Researcher: The target is primosomal replication protein N from Betaproteobacteria.

Target sequence: MLDGELVELDTLRYTPAGVARIALKIRHTSTQQEAGVERKVQCDIPALALGVAAKQASEMQVGQRVRVEGFLAQRSLRITQLVLHINNIILG

Starting nanobody, numbered sequentially: DVQLQESGGGLVQAGGSLRLSCAASGSISSFLVTGWWRQAPGKEREFVARIERGEPPILADSVKGRFTISIDSAENTLALQMNRLKPEDTAVYYCFAAGLDEYWGQGTQVTVSS

Modeller: All structures and outcomes here are model predictions, untested by experiment.

Researcher: The first trial is E52D, in the binder's CDR2. What happens?

Modeller: Predicted binding is reduced. Aspartate keeps the charge on a shorter side chain, but neither design has a reliable placement on the target, so the comparison is uncertain.

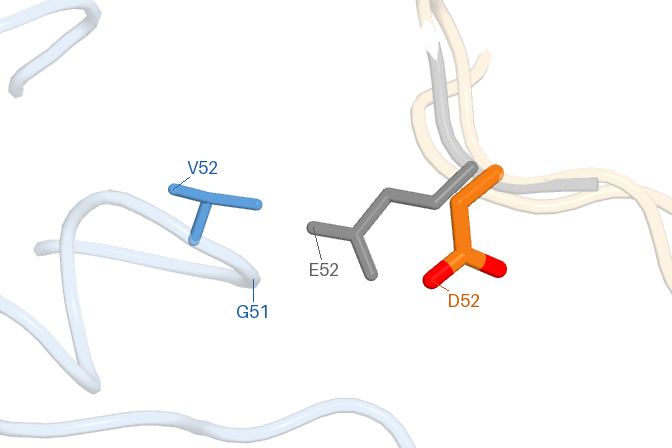
E52D near target G51 and V52, with the old side chain gray, the new one orange and target residues blue. These views use one predicted model apiece and draw its polar contacts as dashes; the text follows the consensus of the predictions, so the two can differ.

Researcher: What about L100E/E102F in CDR3?

Modeller: The pair reduces predicted binding. An acidic and a hydrophobic position trade character, with no dependable contacts to explain the result.

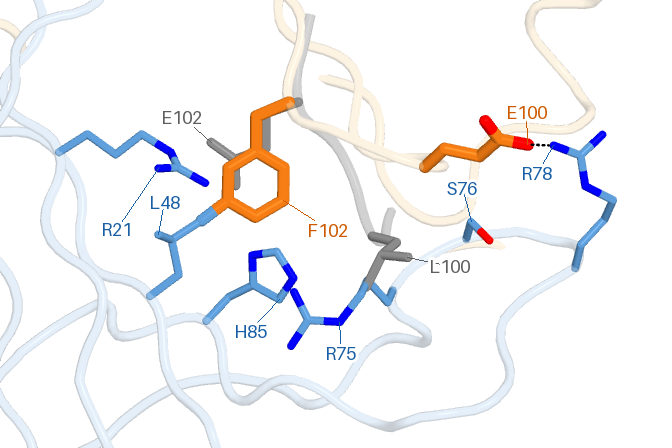
L100E/E102F overlaid near target R21, L48, R75 and H85.

Researcher: And E52S/F96Y?

Modeller: Predicted binding is reduced. CDR2 loses a charge and a CDR3 ring gains a hydroxyl, but where the binder sits remains unclear.

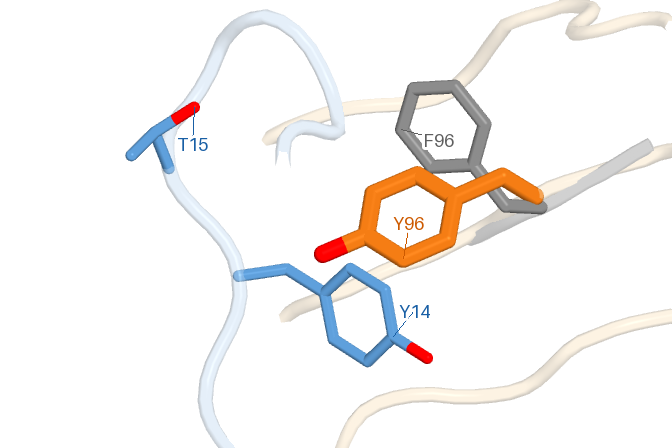
F96Y overlaid near target Y14 and T15.

Researcher: How does R50I/F96I fare?

Modeller: It also reduces predicted binding. Branched hydrocarbons replace a CDR2 cation and a CDR3 ring without producing a trustworthy complex.

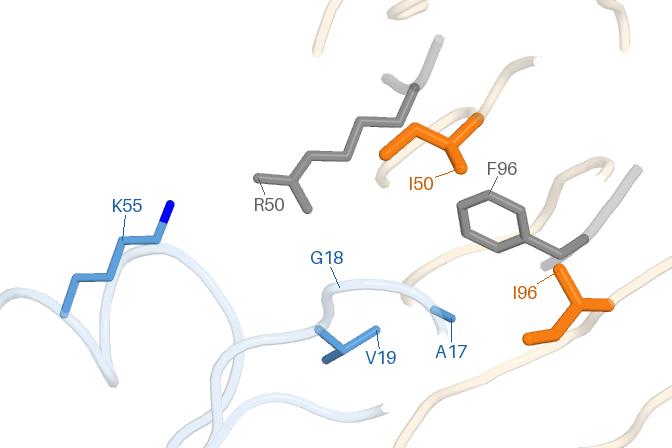
R50I/F96I near target A17, G18, V19 and K55.

Researcher: Suppose CDR3 takes G99W.

Modeller: Predicted binding is reduced. Tryptophan adds bulk and restricts the backbone, though the uncertain placement leaves the cause open.

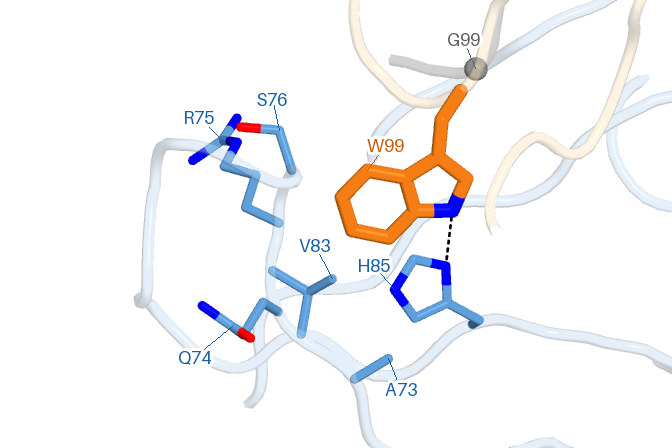
G99W overlaid near target A73, R75, V83 and H85.

Researcher: What does L32F/D101T do?

Modeller: Together they reduce predicted binding. CDR1 gains a ring and CDR3 loses a charge, again without a credible interface.

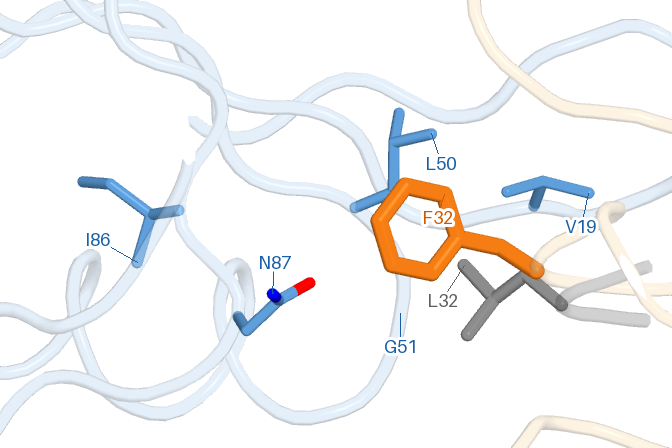
L32F near target V19, L50, I86 and N87.

Researcher: And E52K/L100V?

Modeller: Predicted binding is reduced with this charge reversal and smaller hydrophobe. The placement is still unresolved, so like the preceding trials it says little about individual positions.

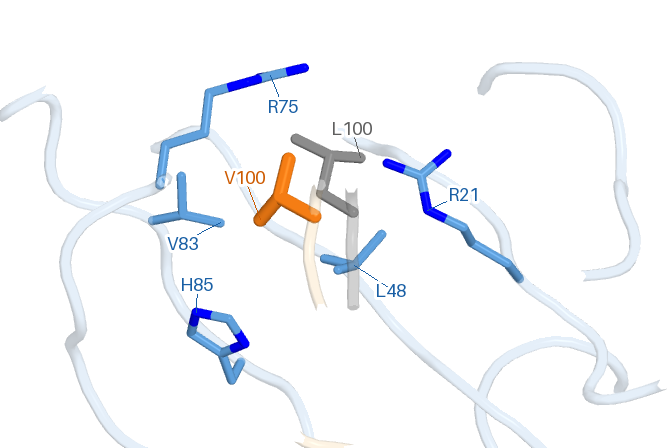
L100V overlaid near target R21, L48, R75 and H85.

Researcher: What comes of E55H in CDR2?

Modeller: Predicted binding is greatly improved, and the binder now has a well-defined position. H55 rests against target V52 and hydrogen-bonds to the backbone of target N87. Histidine offers both a compact ring for packing and a hydrogen-bond donor, which charged glutamate lacks, and that combination may anchor the loop. This design becomes the parent.

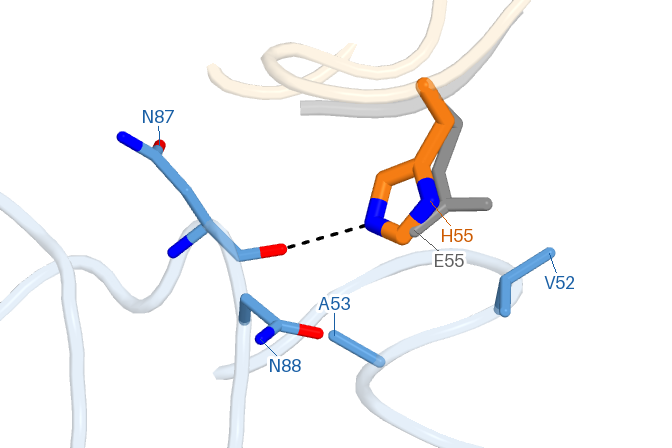
E55H overlaid near target V52, A53, N87 and N88.

Researcher: What about another ring there, H55Y?

Modeller: It sharply reduces predicted binding. Tyrosine still meets target V52 but loses the bond to N87, perhaps because its donor lies farther out. The binder shifts, breaking contacts from its L32, V33 and R53 to target H85, L50 and F71 respectively. Binder R50 gains a backbone bond to target G18 but comes close to target K55, another positive charge. H55 stays.

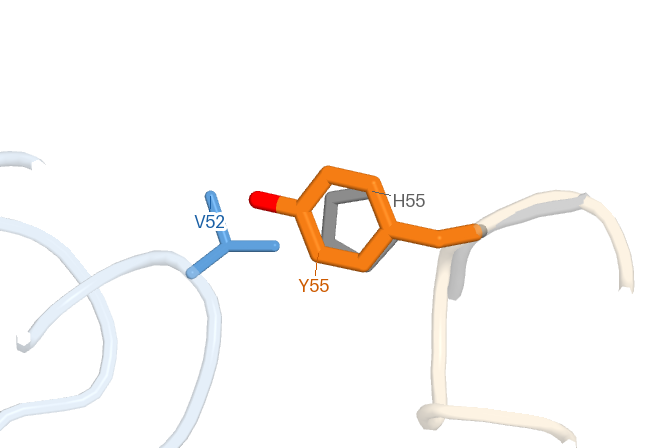
H55Y overlaid near target V52.

Researcher: How does V33M in CDR1 compare?

Modeller: Predicted binding is reduced. Methionine touches target V19 and L50, just as valine does. Elsewhere, binder W37 loses its packing against target A17, while binder E102 gains contact with target T15 but gives up P16 and its bond to the A17 backbone. The longer side chain may disturb how that neighbouring loop seats.

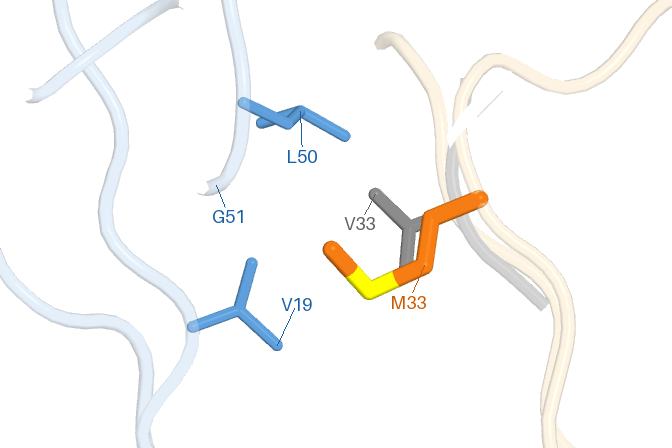
V33M near target V19, L50 and G51.

Researcher: And A98D in CDR3?

Modeller: Predicted binding is strongly reduced. Alanine only grazes target L50, and with aspartate the binder has no reliable placement. A plausible reason is the cost of taking a carboxylate out of water beside a hydrophobic surface.

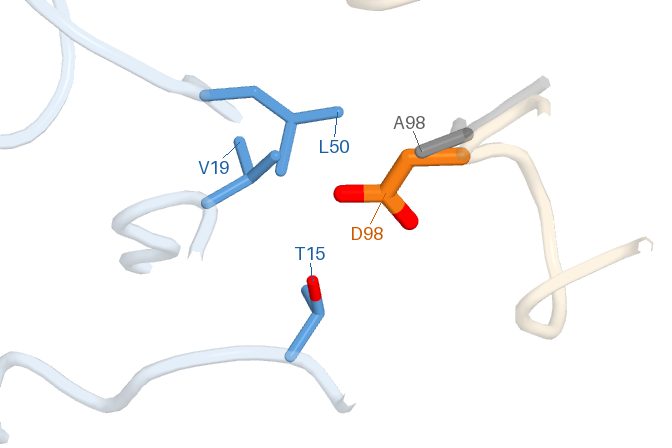
A98D overlaid on the parent's pose near target T15, V19 and L50.

Researcher: What happens with A98I/L100F?

Modeller: The pair improves predicted binding. I98 sits against both target V19 and L50, a hydrocarbon patch that alanine hardly reaches. F100 keeps leucine's backbone hydrogen bond to target R21 and its contact with R75, while exchanging L48 and H85 for V83.

Binder D1 and V2 also pick up target L77, and binder R45 bonds to the backbone of target P16, although binder F96 and E102 each lose some packing. Better filling of the hydrophobic surface may explain the gain, but neither change can be credited alone. Both join H55 in the new parent.

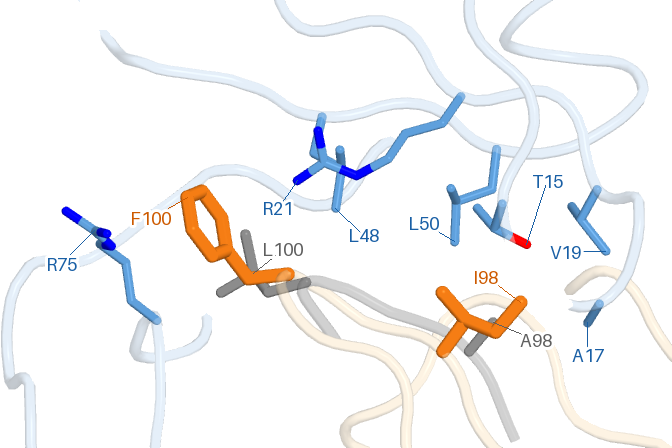
A98I/L100F near target V19, R21, L48, L50 and R75.

Researcher: What does L32R do in CDR1?

Modeller: It greatly reduces predicted binding. Leucine nestles among target L48, L50, F71 and H85. Arginine keeps the last three and adds hydrogen bonds to target N87 and the I86 backbone, but loses L48. Binder R53 also leaves target F71, and binder V2 leaves L77. The new bonds apparently cannot repay putting a long, charged side chain in a largely nonpolar site.

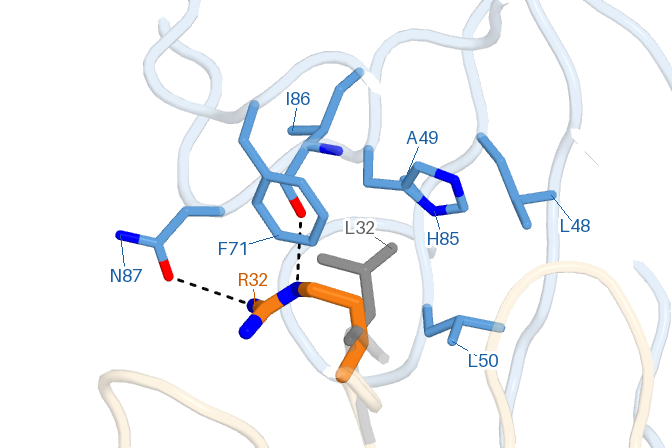
L32R near target L48, L50, F71, H85, I86 and N87.

Researcher: And S29D/E52D?

Modeller: Predicted binding is essentially unchanged. Binder S29 only brushes target F71, and D29 has no consistent partner. Binder D52 loses glutamate's contact with target G51 but keeps the hydrogen bond to the V52 backbone, which may matter more. The binder's N-terminal contacts with target L77 disappear at no evident cost. The parent is retained.

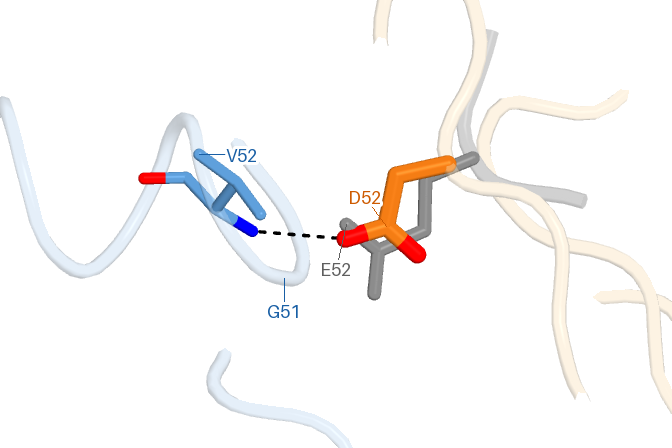
E52D near target G51 and V52.

Researcher: How about F96W?

Modeller: Predicted binding is reduced. The larger ring keeps target A17 and adds V19, and binder L32 gains target A49. However, binder V33 loses V19, while binder W37 and R45 lose their bonds to the target backbone at A17 and P16. Tryptophan seems to gain its contact at its neighbours' expense.

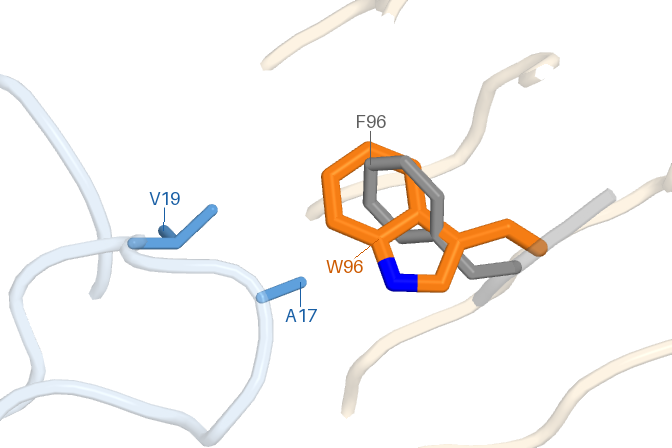
F96W near target A17 and V19.

Researcher: What is the result of V33W?

Modeller: Predicted binding is sharply reduced. Valine fits against target V19 and L50, whereas tryptophan leaves no dependable complex. Taken with methionine, this suggests little spare room at binder position 33.

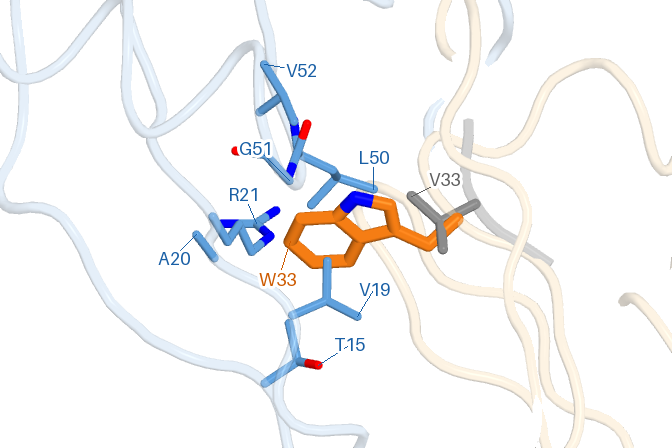
V33W overlaid on the parent's pose near target V19, R21, L50 and V52.

Researcher: And F96Q/G99S?

Modeller: These changes greatly reduce predicted binding, and the placement becomes uncertain. In the parent, F96 lies against target A17 and G99 skims target L48, L50 and H85. Glutamine may be too polar, or serine may crowd the loop or limit its shape; the trial cannot separate these possibilities.

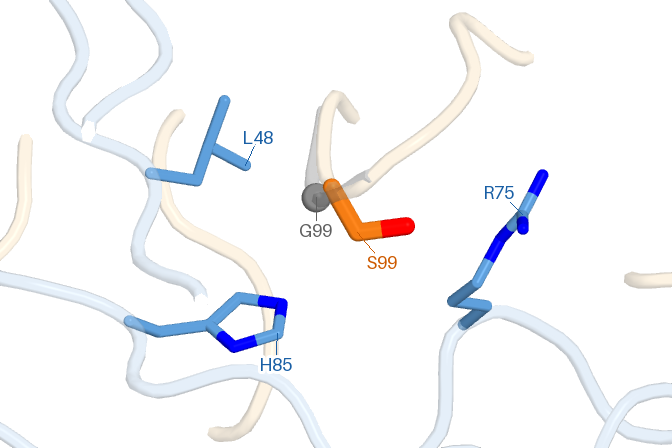
G99S overlaid on the parent's pose near target L48, R75 and H85.

Researcher: What does S30G do in CDR1?

Modeller: It leaves predicted binding about unchanged. Serine has only glancing contacts with target F71, A73 and H85, and glycine keeps just the one with F71. The N-terminal contacts with target L77 again vanish, suggesting that they and the serine side chain contribute little. The parent stays.

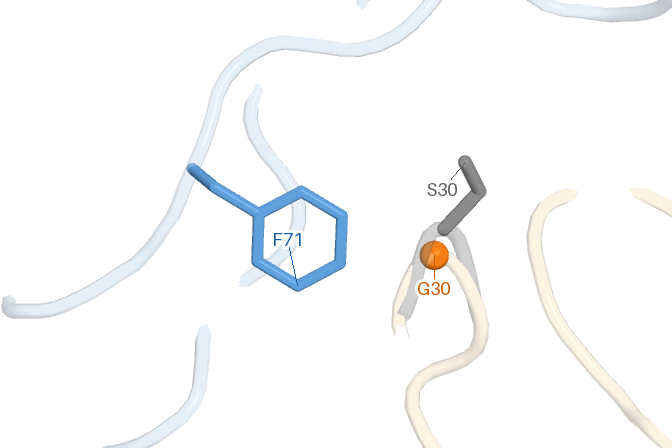
S30G near target F71.

Researcher: And F31L/L32F?

Modeller: Predicted binding is strongly reduced. Binder position 31 loses its faint contact with target F71. F32 keeps target L50 and F71 but trades L48 and H85 for I86 and N87. Binder E102 regains packing on target A17, and the L77 contacts go. Like arginine, phenylalanine leaves L48, hinting that leucine's shape fits better, though F31L may share the blame.

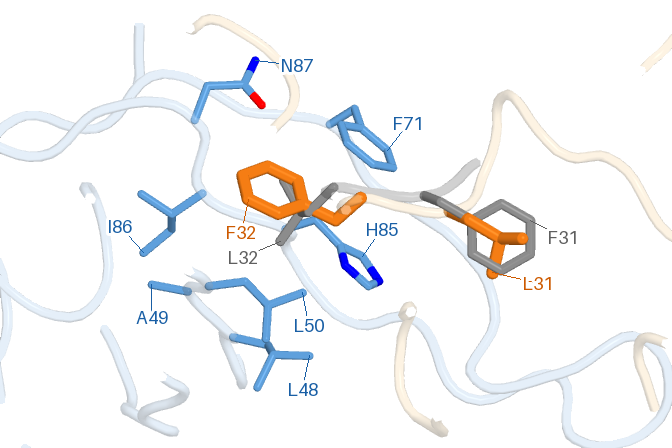
F31L/L32F near target L48, L50, F71, H85, I86 and N87.

Researcher: Which design is best overall?

Modeller: The one carrying E55H/A98I/L100F. Its predicted binding is greatly improved over the start, and its modelled interface is well defined.

Final sequence: DVQLQESGGGLVQAGGSLRLSCAASGSISSFLVTGWWRQAPGKEREFVARIERGHPPILADSVKGRFTISIDSAENTLALQMNRLKPEDTAVYYCFAIGFDEYWGQGTQVTVSS

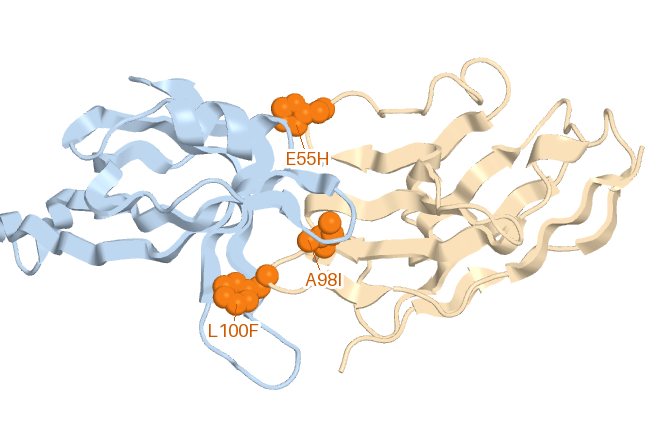
The final complex, with the target pale blue, the binder pale orange and side chains that differ from the start as orange spheres.

Researcher: What does this target want from a binder?

Modeller: The predictions favor closely fitted hydrophobic side chains on the target's strands, with hydrogen bonds to its backbone around them. Binder L32 covers target L48, L50, F71 and H85, while binder V33 and I98 share target V19 and L50. F100, supported only together with I98, meets target R75 and V83.

Histidine at binder position 55 has the clearest individual support, packing against target V52 while bonding to the N87 backbone. Binder position 52 bonds to the target V52 backbone with either acidic side chain. The target's T15–A17 segment is held by binder W37, R45, F96, E102 and W104, so framework residues take part too. Binder positions 29 and 30 and the N-terminal contacts look less important.

The predictions disfavor charge at binder positions 32 and 98, larger side chains at 33 and 96, and tyrosine at 55. An extra contact is a poor bargain when it displaces those around it.